The site on this YlxR family protein, from an unclassified Quinella, poses an awkward chemical problem. It is built mostly from loops and strands and is crowded with lysine and arginine, whose long, flexible side chains end in positive charges that are comfortable in water. A binder has to make up for whatever water it displaces from them and from the exposed backbone.

The target sequence, possibly one domain of the protein: MSKPINMRRCIVCRQVKHKSELLRVVKTADNFSLDLTGKQDGRGAYVCKSQDCVASLMKRRNLDKVFKTKLPDKLYDMIKEQVHM

The starting design, a 67-residue minibinder: PKSYSELSPEELIEKVAPKIEADIDDLIKNEGIPFSEELVYDVVQDYVPDAKINEVVAYFLEKYRGQ

The predicted pose of the binder on its target:
């Protein structure tokens, strides 16, 4: 059964969730950004808005593997700030 | 420059297809994930606006069905 259009898979826990439960990181032409609107064009990667997934993301740097390059530390810091612990 | 939502299906597919193909091939070859409709949706959803998903998925299902 295909996944509903408004569902995405978290790159950390691999669970499928509503986009509203996830943070979107987008790669535009030359930049990576935290896409708070969900409207930015580019390749997206999604992470649960949860302390557990974000903590694991900070340790494992899963976004680097998804985008096949080292993403800026500032971007990881911005993600952590979205999920205040 | 035109947003992905403003592009024709053909223009959007031309722009994203090389990246999507590379991701699908990598998942099949290097992760051992069998081809499926769910795999195509999963990859396409990361690249295109919601309104364009079905058209782009249909393109790739037709492409891979011929293999």
């Amino acid at each position: 059964m295909s996944k509903p259009i408004n569902m995405r898979r978290c790159i950390v826990c691999r669970q499928v969730k509503h986009k509203s439960e996830l943070l979107r990181v987008v790669k535009t032409a030359d930049n990576f950004s935290l896409d708070l609107t969900g409207k930015q064009d580019g390749r997206g990667a999604y992470v649960c808005k949860s302390q557990d997934c974000v903590a694991s993301l900070m340790k494992r740097r899963n976004l680097d593997k998804v985008f096949k390059t080292k993403l800026p530390d500032k971007l990881y810091d911005m993600i952590k700030e979205q999920v205040h612990m | 420059p035109k947003s992905y939502s403003e592009l024709s299906p053909e223009e959007l597919i031309e722009k994203v297809a090389p990246k999507i193909e590379a991701d699908i091939d990598d998942l099949i070859k290097n992760e051992g994930i069998p081809f499926s409709e769910e795999l195509v949706y999963d990859v396409v959803q990361d690249y295109v606006p919601d309104a364009k998903i079905n058209e782009v998925v249909a393109y790739f299902l037709e492409k891979y069905r011929g293999q």

The structures and binding changes here are all computed, not measured in a lab. At the start, the binder meets the target mainly through its second helix, with help from the first and third helices and an N-terminal loop. Each trial makes one edit to the current lead, the best design so far.

Trial 1 is Asp42Glu, in the second helix, and as a result predicted affinity increases. Both acids form salt bridges with target Lys3 and Arg9, so the extra methylene may simply let the carboxylate reach them more comfortably. Binder Gln45 loses a hydrogen bond to the backbone of target Pro4, but the edit is carried forward.

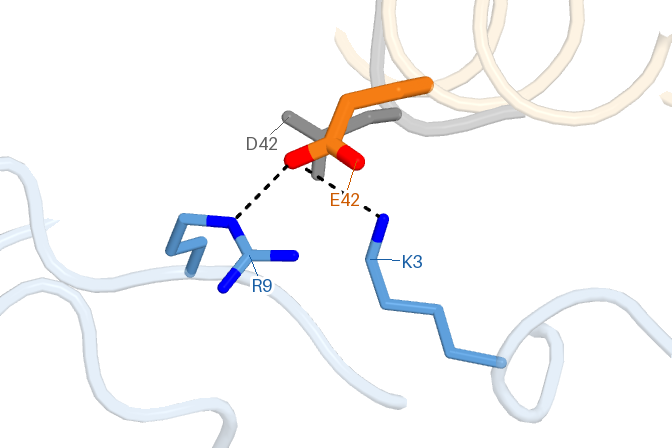
Asp42Glu, with the old side chain in gray, the new one in orange, and target Lys3 and Arg9 in blue. These views use one predicted model apiece and draw its polar contacts as dashes; the text goes by what most predictions agree on, which may be fewer bonds.

If I had to sum up trial 2, Gln45Phe, in a word, it'd be worse, by a wide predicted margin. In the current lead, this second-helix glutamine hydrogen-bonds to target Lys3 and the backbone of Ile5 and Met7, while resting against target Arg8 and bonding to it through its own backbone. With phenylalanine, no reliable binding arrangement emerges, plausibly because a ring cannot replace the amide's hydrogen bonds.

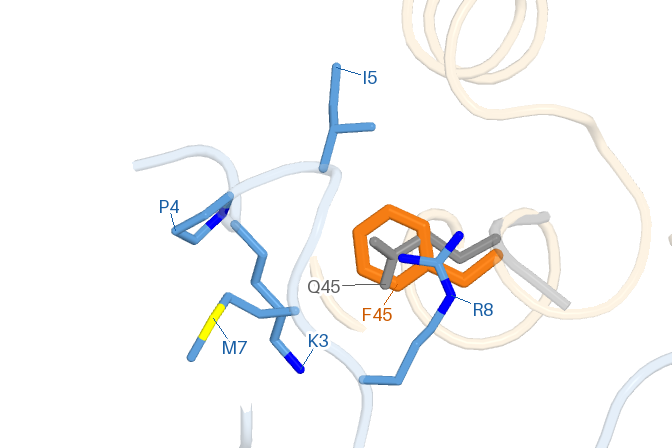
Gln45Phe beside target Lys3, Pro4, Ile5, Met7 and Arg8.

My note on trial 3 is that Asp26Gln leaves the binder's predicted binding about the same. This first-helix position trades a salt bridge with target Lys68 for a hydrogen bond, which suggests a neutral polar partner is enough there. The current lead keeps Asp26.

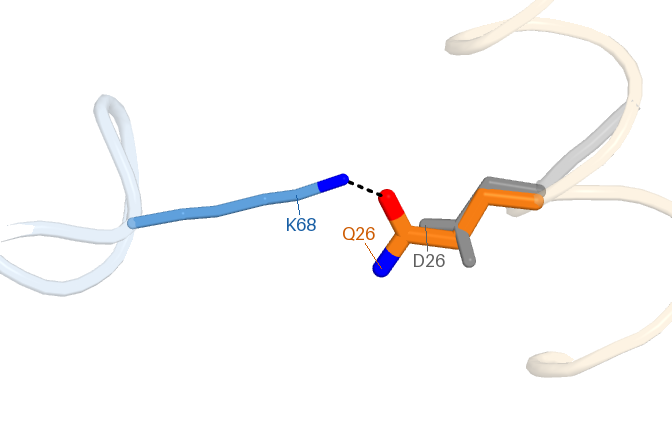
Asp26Gln beside target Lys68.

As a result of Gln45Leu in trial 4, modelled affinity drops sharply. Leucine still lies against target Arg8 but makes none of glutamine's hydrogen bonds. Since it is close to glutamine in size, missing polar contacts explain the two substitutions here more convincingly than bulk alone.

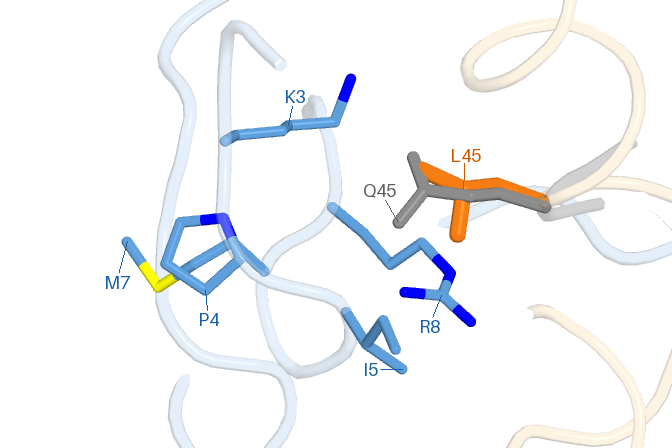
Gln45Leu with target Lys3, Pro4, Ile5, Met7 and Arg8.

Trial 5 is Tyr47Trp, and in a word the prediction is better. Tyrosine, on the second helix, leans on target Arg43, and the larger indole covers target Gly42 as well. Glycine leaves its backbone accessible, which may suit a broad, flat ring. Elsewhere, binder Asp46 gains a salt bridge with target Arg43, while binder Asp26 and Tyr41 settle against target Lys68 and Lys3, respectively. Trp47 joins the current lead.

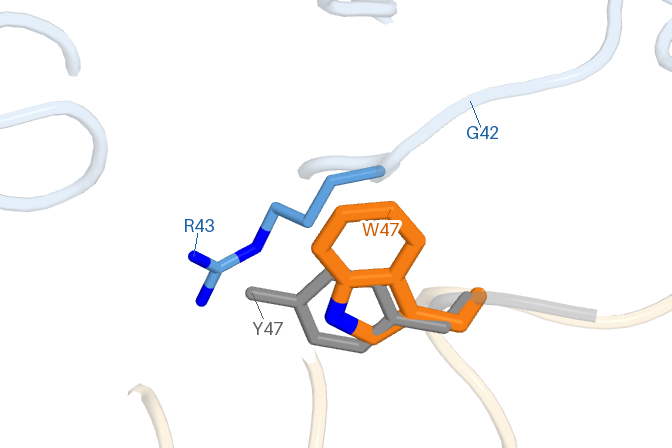
Tyr47Trp beside target Gly42 and Arg43.

In trial 6, Tyr4Trp gives a binder expected to bind no differently. This loop position keeps its backbone hydrogen bond and packing with target Asp41 and now reaches target Gly42. However, binder Trp47 loses its own contact with that glycine, so the two changes may cancel. Tyr4 stays.

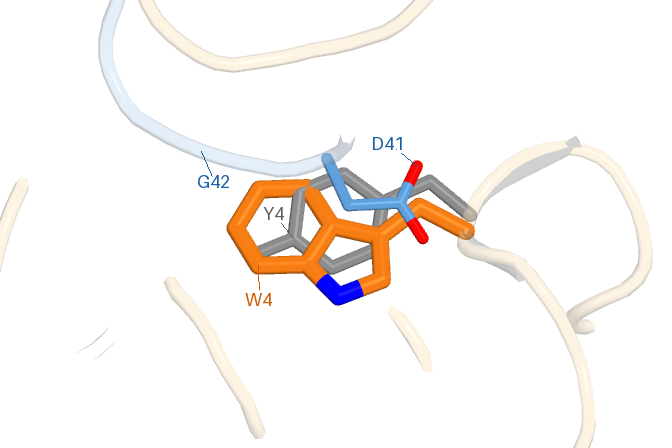
Tyr4Trp beside target Asp41 and Gly42.

With Asp46Trp in trial 7, predicted affinity rises. This second-helix position keeps its backbone-to-backbone hydrogen bond with target Gly44, but swaps a salt bridge to target Arg43 for packing against it. Binder Asp23 also loses its salt bridge to that arginine, and binder Asp26 its packing with target Lys68. My inference is that covering the arginine with an indole outweighs those losses, as arginine often pairs well with aromatic faces. The edit is kept.

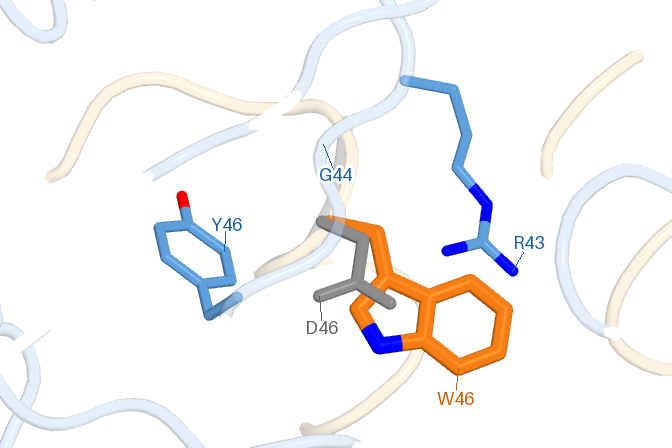
Asp46Trp with target Arg43, Gly44 and Tyr46.

My one-word summary of the prediction for trial 8, Trp46Phe, is worse. Phenylalanine preserves the packing with target Arg43 and the backbone bond to target Gly44, and binder Asp23 regains its salt bridge. Binder Gln45, though, loses its backbone hydrogen bond to target Arg8. The smaller ring may cover the arginine less well or seat the helix differently, so Trp46 remains.

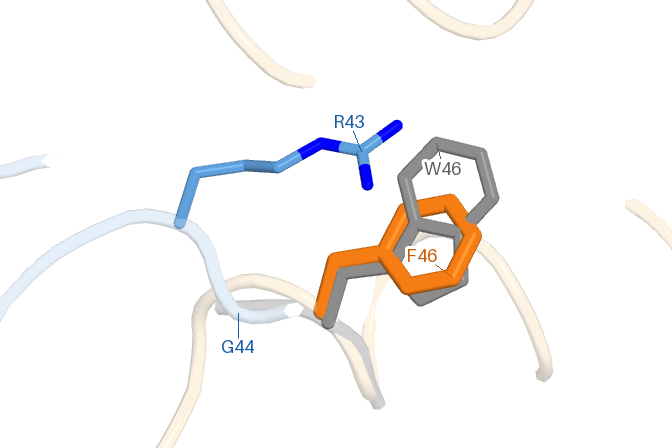
Trp46Phe beside target Arg43 and Gly44.

For trial 9, I'd note that Glu38Met makes no real difference to computed binding. The glutamate, in the second helix, only grazes target Ser2. Methionine rests against target Lys3, and binder Glu42 adds packing with target Arg9. These extra contacts bring no evident benefit, and the edit is not adopted.

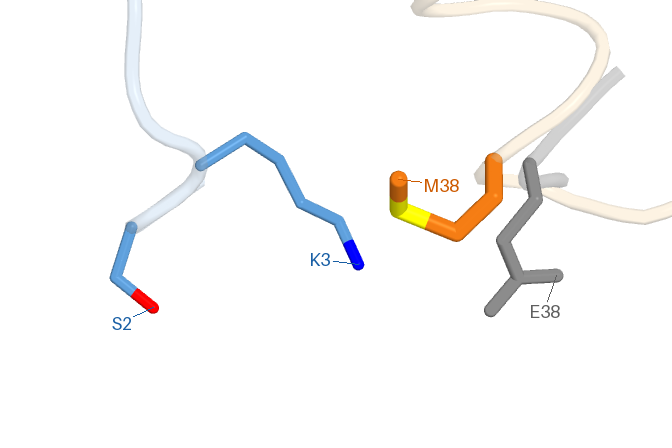
Glu38Met beside target Ser2 and Lys3.

Trial 10 makes the edit Trp47Glu, and predicted affinity falls steeply as a result. The ring that covered target Gly42 and Arg43 is gone, and the binder can no longer be placed with confidence. An acid near an arginine sounds reasonable, but this position appears to need aromatic surface.

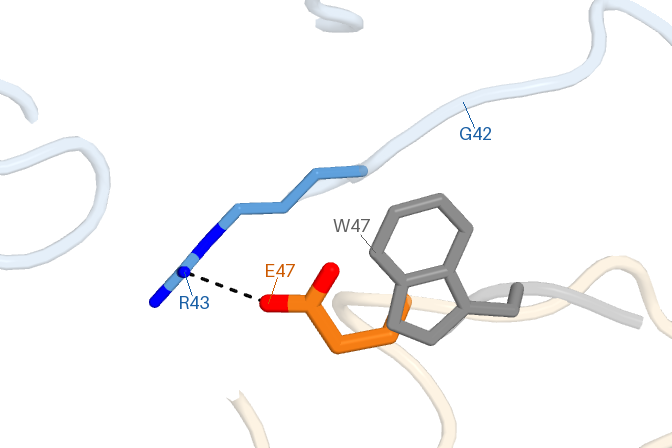
Trp47Glu with target Gly42 and Arg43.

Summing up Glu42Met, trial 11, the prediction is far worse. Both salt bridges, to target Lys3 and Arg9, disappear, and methionine only brushes the arginine. Binder Tyr41 and Gln45 also lose hydrogen bonds to target Lys3. Similar length without the charge is apparently not enough.

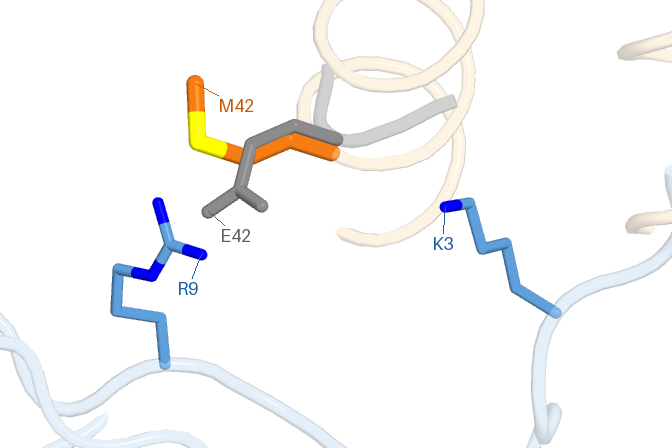
Glu42Met beside target Lys3 and Arg9.

In trial 12, Glu42Tyr is predicted to make the binder bind much more weakly. Tyrosine lies against target Arg9 but replaces neither salt bridge, and binder Gln45 loses its hydrogen bonds to target Lys3 and the Ile5 backbone. Trading an acid for a ring helps at binder position 46, but that lesson doesn't seem to transfer here.

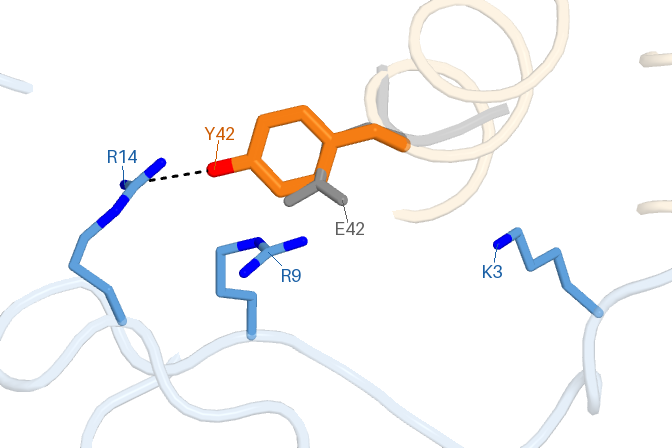
Glu42Tyr beside target Lys3 and Arg9.

Following Asp50Asn in trial 13, computed affinity decreases greatly. The third-helix aspartate sits against target Ile5 and forms salt bridges with target Arg8 and Lys19, whereas asparagine keeps only a faint contact with Arg8. The backbones of binder Val48 and Pro49 pick up hydrogen bonds to those two basic residues, and Pro49 meets target Arg24, but binder Tyr41, Glu42 and Gln45 all lose polar contacts with target Lys3. The shape hardly changes, so the charge probably helps position the wider interface.

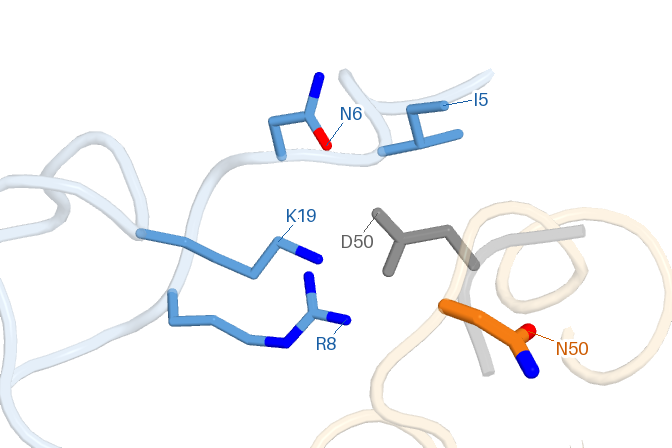
Asp50Asn among target Ile5, Asn6, Arg8 and Lys19.

If I had to sum up Tyr4Lys in trial 14, I'd say predicted binding is much worse. Lysine retains both the backbone hydrogen bond and the packing with target Asp41, so the local contacts don't explain the drop. Binder Gln45 does lose hydrogen bonds to target Lys3 and Arg8, which could reflect a shift in how the binder sits.

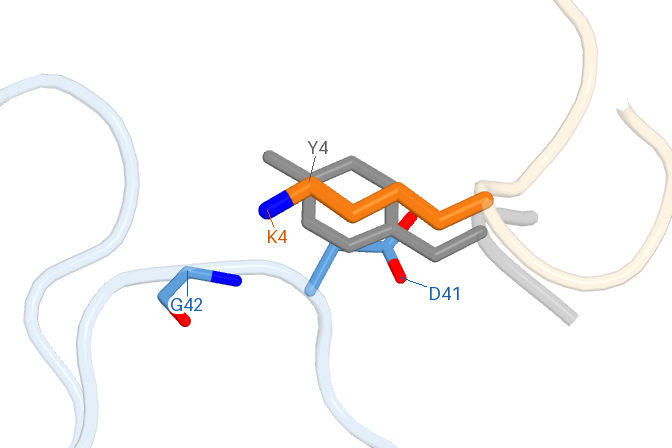
Tyr4Lys with target Asp41 and Gly42.

The note for trial 15 is that Glu42Pro weakens modelled binding. Proline makes no lasting contact in place of the salt bridges to target Lys3 and Arg9, and binder Gln45 loses hydrogen bonds to target Lys3 and Arg8. Lost charge is again the likely cause. Proline can also strain a helix, yet it costs less than methionine or tyrosine, for reasons the contacts don't reveal.

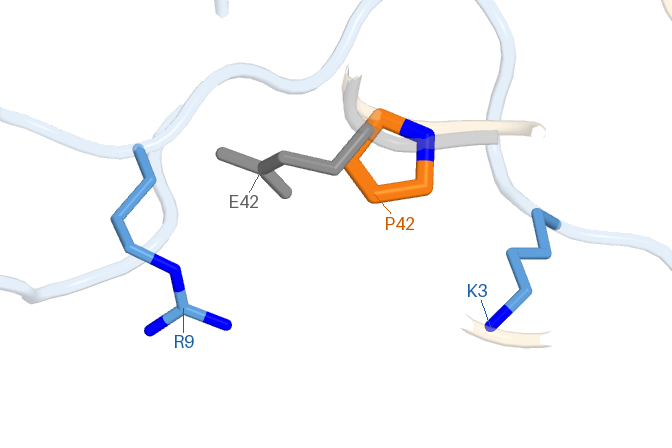
Glu42Pro with target Lys3 and Arg9.

As a result of Asp23Ala in trial 16, predicted affinity declines. In the current lead this first-helix aspartate only skims target Arg43, and alanine has no consistent target contact. Binder Tyr41 and Gln45 lose hydrogen bonds to target Lys3. The small local change explains little, though the acid may contribute longer-range attraction to this basic surface.

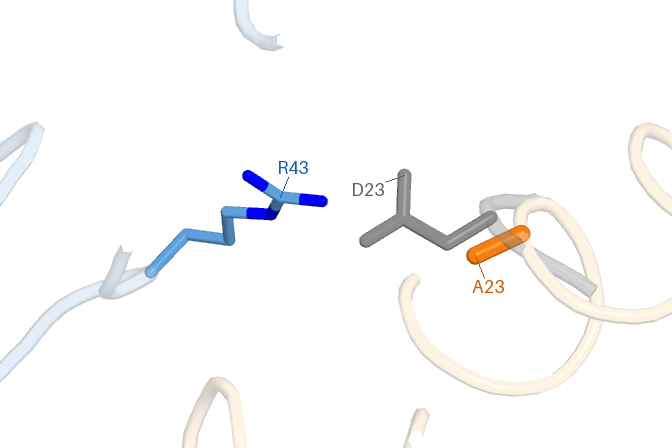
Asp23Ala with target Arg43.

The best design overall is the one from trial 7, carrying Asp42Glu, Asp46Trp and Tyr47Trp. It is predicted to bind far better than the starting design, with a confidently modelled interface.

Its sequence: PKSYSELSPEELIEKVAPKIEADIDDLIKNEGIPFSEELVYEVVQWWVPDAKINEVVAYFLEKYRGQ

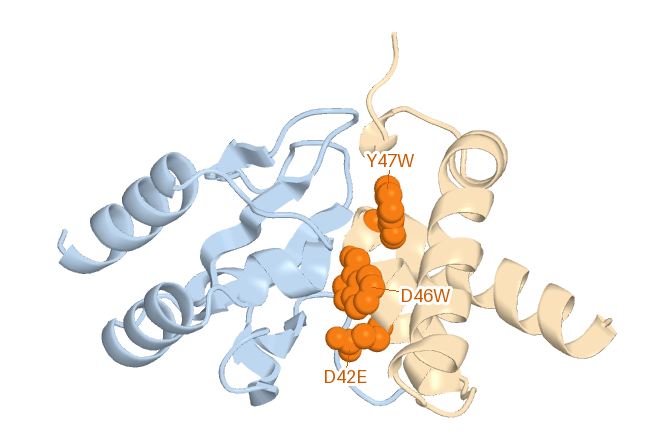
The whole final complex, with the target in pale blue, the binder in pale orange, and side chains that differ from the start as orange spheres.

What the predictions favor against this target is a binder that treats its basic residues in different ways. Target Lys3 and Arg9 call for an acid at binder position 42, preferably glutamate, and target Arg8 and Lys19 call for the charge of binder Asp50. Between those positions, binder Gln45 supplies an amide that hydrogen-bonds to the target backbone, supported by binder Tyr41, which is not itself varied. Around target Gly42 and Arg43, the preference switches to large aromatic rings, with tryptophan the best residue tried at both binder positions 46 and 47.

The predictions also favor keeping binder Asp23 and an aromatic residue at position 4, while positions 26 and 38 each tolerate the one alternative tried. They argue against neutralizing binder position 42 or 50, making 45 hydrophobic, shrinking the ring at 46, or putting a charge at 4 or 47 merely because an opposite charge lies nearby on the target.